# Designing a minibinder for a DinB superfamily protein

The target is a DinB superfamily protein from Bacteroidota, possibly a single domain of it. Its binding site spans helices and loops, mixing aromatic, polar and charged side chains.

Target sequence: MHSSNTTSILREVYLAEIDKCLQELEQYPSDASLWTLAPGTLNSGGNLILHLAGNLLHFIGHTLGNSGYVRDREREFGAKDLSREQLRQELVEAREQVDRVLNGLYDQQLDEPYPIREFKGGKTIGYVLQVFLAHFSYHLGQLNYHRRITT

Starting binder, 92 residues: GPLPPITPEALREFRAFMREAREEYRSIKGTPVKTHNDAELGILKAMALLSKLKKFLAKYPQFRPSLKPLADQVNELFDKLFDQFLRLGFRN

In silico complex, binder last:
């Protein structure tokens, strides 16, 4: 039987960050406001949300958890008119997959190579999870600011 | 059990596969990585190439020693792309 103290902390923090993202989504005043661009930027709030969900669904849900998710990265940056409900559904699914996968990990697995690496070496599962947590938090900050300055 | 023999058919498939895989490796390695998004795309492409190597070895396990050098190179490239993903900022 193996410890899950570190994986439980990672799970709690990931879920809290996704919940903050859902809270930001709900604070936009209209579906249209999700798709405006702040001056000097390339990504709307909707694009940021799609990117964050797609990243987690692919690198955690599918790569670690074998969900079968097929990522459409072009859609993440090219979409312009999805509803709040469609965006919410993407984040809720990402949350469910992150919860499922991280709840099934124990601490020793964090030192194993990230999957798809049949040959020796490479980044560990723990490394990749920490990098994508930082990635999520960075974009969450961008999302908060996008909402505050465009609405 | 014992590895399958290296038949002329298997060798032809191996040579064609390796030509394509090396070309794909060079394409990923040669693509400039200036932003966080460039690095993520590179990571995805490197993962797809590693998956192709794994699938080929499932069909033709006798070529594992011959494929190992390329697999090591793709693993190294994958790791470098993750380091860049961590370091690089987003486009403004």
């Amino acid at each position: 039987m193996h410890s899950s103290n570190t994986t439980s902390i990672l799970r709690e923090v990931y879920l809290a960050e996704i919940d903050k993202c859902l809270q930001e989504l709900e604070q936009y005043p209209s579906d249209a406001s999700l798709w405006t661009l702040a001056p000097g930027t390339l990504n709307s709030g909707g694009n940021l949300i799609l990117h964050l969900a797609g990243n987690l669904l692919h690198f955690i849900g599918h790569t670690l958890g074998n969900s079968g998710y097929v990522r459409d990265r072009e859609r993440e940056f090219g979409a312009k008119d999805l509803s709040r409900e469609q965006l919410r559904q993407e984040l809720v699914e990402a949350r469910e997959q992150v919860d499922r996968v991280l709840n099934g990990l124990y601490d020793q697995q964090l030192d194993e190579p990230y999957p798809i690496r049949e040959f020796k070496g490479g980044k560990t599962i723990g490394y990749v999870l920490q990098v994508f947590l930082a990635h999520f938090s960075y974009h969450l900050g961008q999302l908060n600011y996008h909402r505050r300055i465009t609405t | 059990g014992p590895l399958p023999p290296i038949t002329p058919e298997a060798l032809r498939e191996f040579r064609a596969f390796m030509r394509e895989a090396r070309e794909e490796y060079r394409s990923i390695k040669g693509t400039p990585v200036k932003t966080h998004n460039d690095a993520e795309l590179g990571i995805l492409k490197a993962m797809a190439l590693l998956s192709k190597l794994k699938k080929f070895l499932a069909k033709y396990p006798q070529f594992r020693p011959s494929l190992k050098p390329l697999a090591d190179q793709v693993n190294e490239l994958f790791d470098k792309l993750f380091d860049q993903f961590l370091r690089l900022g987003f486009r403004n």

All structures and outcomes here are computed, not measured. Each step mutates the best design so far and is compared with it, and only improvements are carried forward.

## Step 1: E40W

Problem: What does E40W, in binder helix 2, do?

Solution: It is expected to hurt greatly. Binder Glu40 forms salt bridges with target Arg71 and Arg73 and a hydrogen bond with Asn55. Tryptophan lies against target His51, Asn55 and Phe59 but makes none of those bonds, which probably explains the loss.

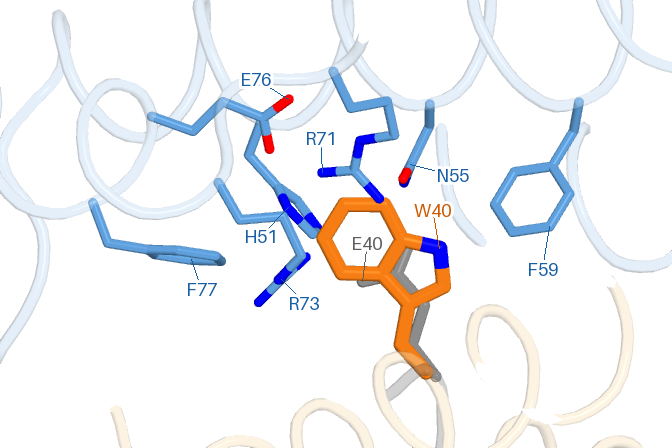
E40W, with the old side chain gray, the new one orange, and target residues, including Asn55, Arg71 and Arg73, blue. Each close-up shows one of several predicted models, with close polar atoms joined by dashes; the text follows the consensus of the predictions, so the two can differ.

## Step 2: E40K+F82I

Problem: How does E40K+F82I, spanning helices 2 and 3, fare?

Solution: It is far inferior by the score, and the binder cannot be placed reliably. Lysine may repel the target's arginines, while isoleucine may cover less of target Tyr127, Val128 and Phe132 than binder Phe82 does. Their effects cannot be separated.

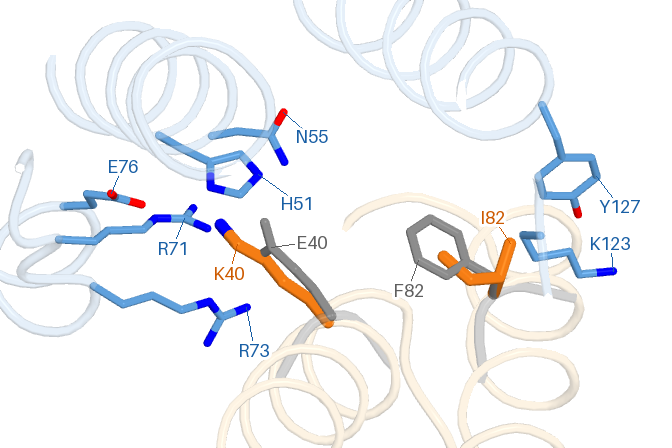
E40K+F82I laid onto the earlier pose, near target Arg71, Arg73, Lys123 and Tyr127.

## Step 3: D79F

Problem: What follows from D79F in helix 3?

Solution: The variant is far inferior by the score. Binder Asp79 pairs with target Arg117 and hydrogen-bonds to the backbone of Lys123. Phenylalanine merely rests along target Gly121 to Lys123, apparently a poor exchange, though contacts also shift elsewhere.

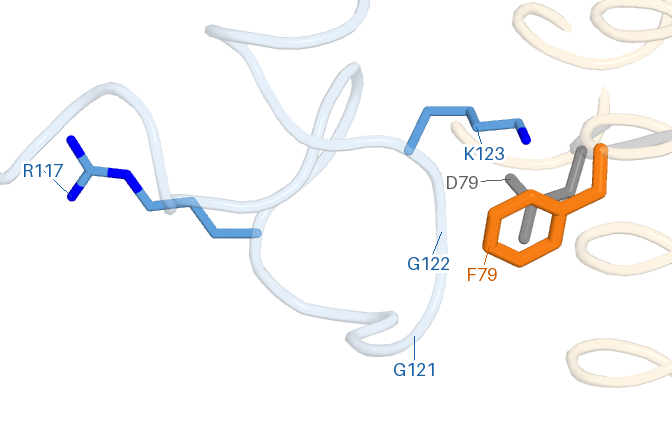
D79F beside target Arg117, Gly121, Gly122 and Lys123.

## Step 4: E40F

Problem: Does E40F, with a smaller ring than tryptophan, suit helix 2?

Solution: It is expected to hurt badly, and no dependable binding arrangement emerges. Like tryptophan, phenylalanine lacks the negative charge that the target's arginines seem to favor.

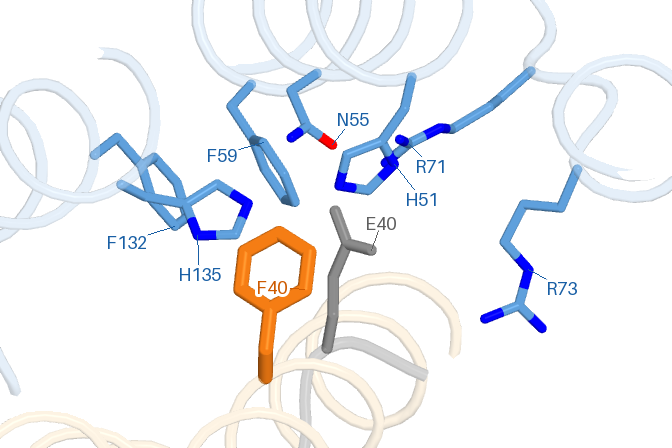
E40F near target Asn55, Phe59, Arg71 and Arg73.

## Step 5: M47E+F78M

Problem: What does M47E+F78M do in helices 2 and 3?

Solution: It is superior by the score, and both mutations are kept. Binder Met47 lies against target Phe59, Thr63 and Ile116, whereas Glu47 hydrogen-bonds to target His58 and Thr63, plausibly a better match for those polar groups. Binder position 78 trades contact with target Arg117 for Pro115, and binder Asp79 loses its salt bridge. Neither mutation can be credited alone.

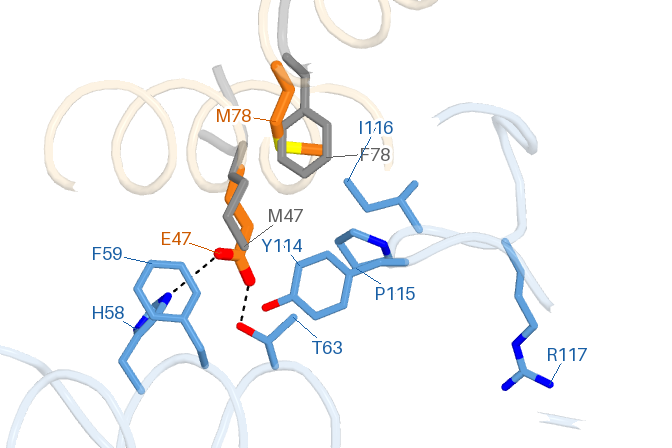
M47E+F78M with target His58, Thr63, Pro115 and Arg117.

## Step 6: F85T+G89F

Problem: What if F85T+G89F removes a ring from helix 3 and adds one to the following loop?

Solution: This is expected to hurt. Binder Phe85 touches target Val131, Phe132 and His135, while threonine only grazes Val131. The new binder Phe89 reaches target Ala134, His135 and Tyr138, where glycine makes no lasting contact, but apparently does not compensate.

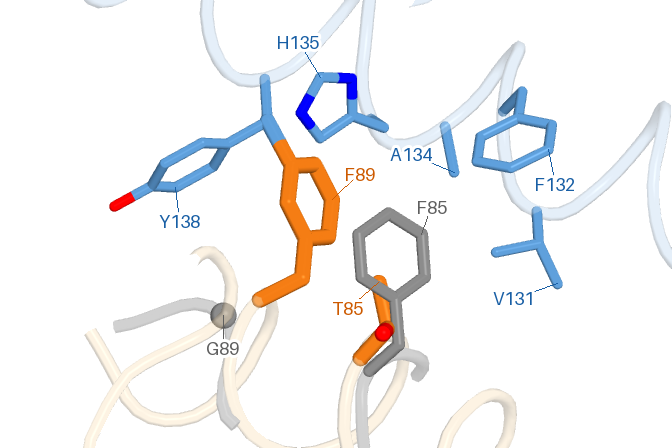
F85T+G89F among target Val131, Phe132, His135 and Tyr138.

## Step 7: R64S+F82M

Problem: How does helix 3 take R64S+F82M?

Solution: The pair is inferior by the score. Serine gives up binder Arg64's salt bridge to target Glu118, although binder Lys54 forms one instead. Binder Met82 retains target Lys123 and Val128 but loses the aromatic Tyr114, Tyr127 and Phe132. Either loss could be responsible.

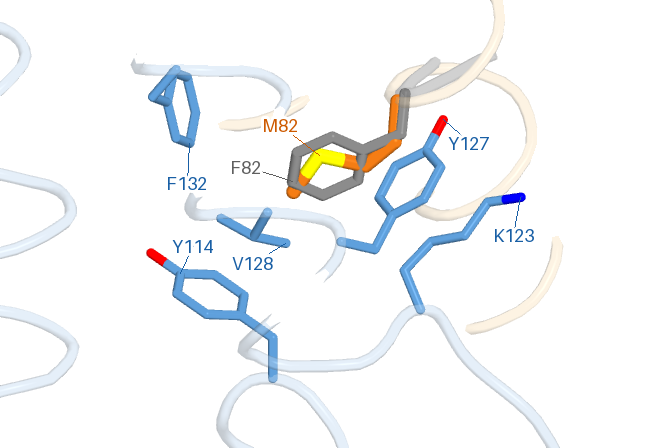
F82M near target Tyr114, Lys123, Tyr127, Val128 and Phe132.

## Step 8: E47D+L86I

Problem: What comes of E47D+L86I, in helices 2 and 3?

Solution: It is about level by the score and is not kept. Binder Asp47 preserves the hydrogen bonds to target His58 and Thr63, suggesting that either acid fits. Binder Ile86 meets target Val131 more fully than leucine does, without evident benefit.

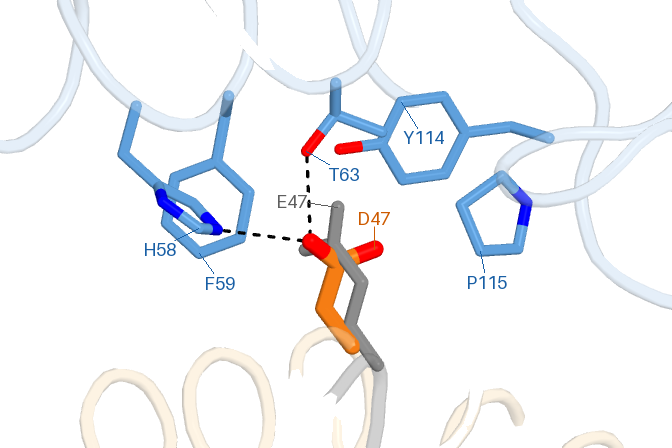
E47D beside target His58, Phe59 and Thr63.

## Step 9: E40D

Problem: What happens when E40D shortens this helix 2 acid?

Solution: It is expected to hurt. Aspartate keeps the salt bridges to target Arg71 and Arg73 but loses the Asn55 hydrogen bond and the Phe59 contact. Reach therefore seems to matter here as well as charge.

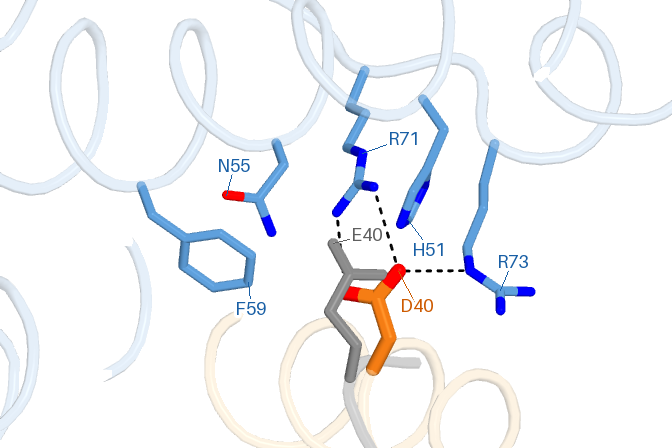
E40D with target Asn55, Phe59, Arg71 and Arg73.

## Step 10: H36Q+L53Y

Problem: How does H36Q+L53Y, both in helix 2, compare?

Solution: Little change is expected. Binder Gln36 touches target His135 as histidine does. Binder positions 53 and 57 both lose contact with target Phe119, while binder Asn37 gains target Phe77. These shifts may be minor or may cancel.

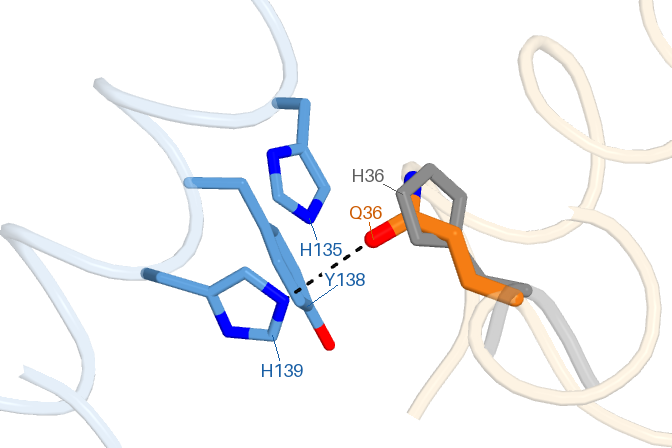
H36Q near target His135, Tyr138 and His139.

## Step 11: D79Q

Problem: What if D79Q removes a charge from helix 3?

Solution: The result is roughly even by the score. Glutamine stays against target Gly122 and Lys123 without the backbone hydrogen bond. Binder Asp79 already lacks its salt bridge in this design, which may be why replacing it costs less than in step 3. Glutamine is also more polar than phenylalanine.

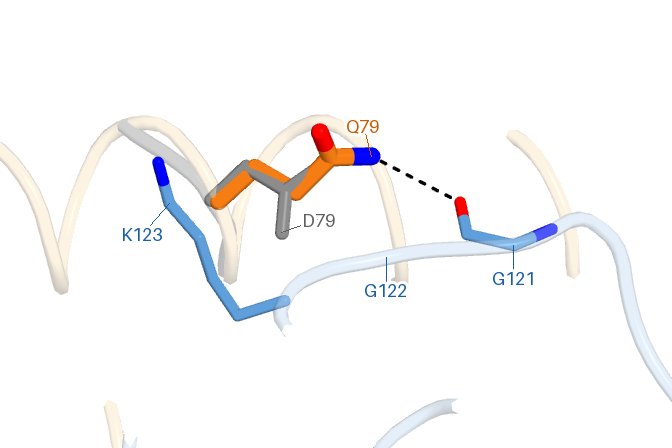
D79Q beside target Gly121, Gly122 and Lys123.

## Step 12: L41A

Problem: What is the effect of trimming a helix 2 side chain with L41A?

Solution: It is expected to make little difference. Binder Leu41 leans on target Arg73 and alanine scarcely reaches it, so this contact appears dispensable.

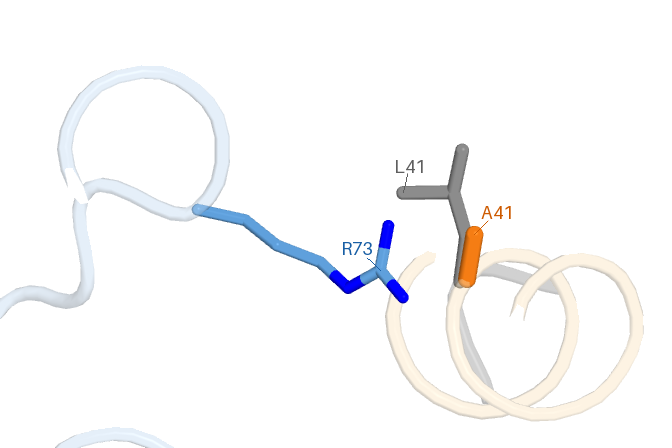
L41A next to target Arg73.

## Step 13: L50I+A71W

Problem: Where does L50I+A71W, in helices 2 and 3, leave the design?

Solution: It stays about level by the score. Binder position 50 lets go of target Ile116, while binder Trp71 adds target Glu118 to alanine's contact with Phe119. Gain and loss along this target loop may offset each other.

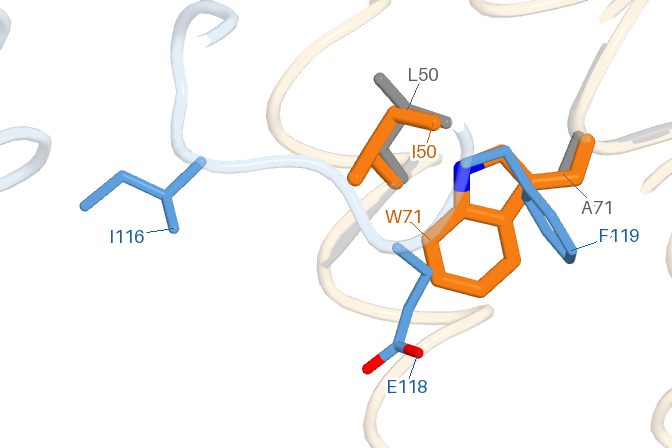
L50I+A71W with target Ile116, Glu118 and Phe119.

## Step 14: L41A+R91P

Problem: What does L41A+R91P, which also alters the binder's tail, do?

Solution: It is expected neither to help nor to hurt. Binder Ala41 again only brushes target Arg73. Neither arginine nor proline at binder position 91 holds a lasting contact, which fits the tolerance.

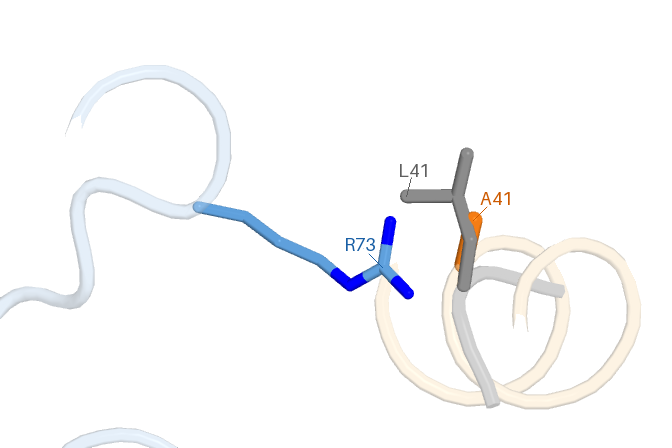
L41A beside target Arg73.

## Step 15: L44P

Problem: How does helix 2 respond to L44P?

Solution: The variant is inferior by the score. Proline touches target His58 and Phe59 just as leucine does, so these contacts do not explain the result. Proline lacks the backbone hydrogen used in helical bonding and probably strains the helix.

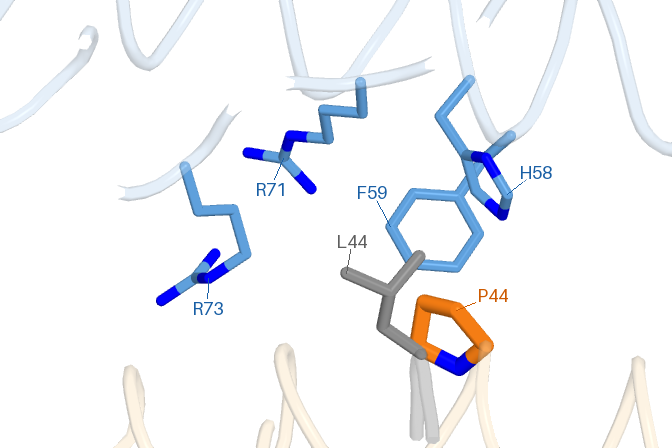
L44P near target His58, Phe59, Arg71 and Arg73.

## Step 16: L44E

Problem: How does the same position respond to L44E?

Solution: The variant is superior by the score and is kept. Glutamate retains leucine's contacts with target His58 and Phe59 and adds salt bridges to Arg71 and Arg73, the likely source of the gain. Binder His36 also gains a hydrogen bond to target His139, but that appears with proline too.

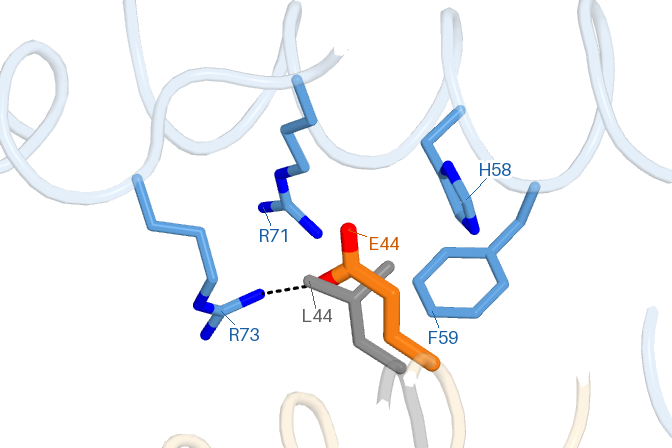
L44E near target His58, Phe59, Arg71 and Arg73.

## What this target wants

The best design overall carries L44E+M47E+F78M. It is far superior to the start by the score, and its interface is predicted with confidence.

Final sequence: GPLPPITPEALREFRAFMREAREEYRSIKGTPVKTHNDAELGIEKAEALLSKLKKFLAKYPQFRPSLKPLADQVNELMDKLFDQFLRLGFRN

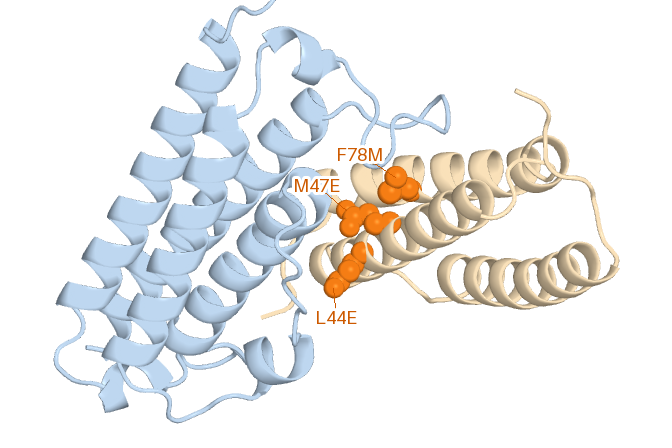
The final complex, with the target pale blue, the binder pale orange, and the side chains of L44E+M47E+F78M as orange spheres.

The predictions favor an acidic stripe along binder helix 2. Binder Glu40 and Glu44 both pair with target Arg71 and Arg73, and position 40 appears to need glutamate's length to reach target Asn55. At binder position 47, either acid can hydrogen-bond to target His58 and Thr63.

On helix 3, they favor keeping binder Phe82 and Phe85 against the hydrophobic patch around target Phe132, though this evidence comes from paired mutations. Binder Met78 rests on target Pro115, position 79 accepts aspartate or glutamine, and positions 36, 41, 50, 53, 71, 86 and 91 tolerate the changes tried.

They disfavor aromatic residues at binder positions 40 and 79, proline at 44 within helix 2, and probably a positive charge facing the target's arginines.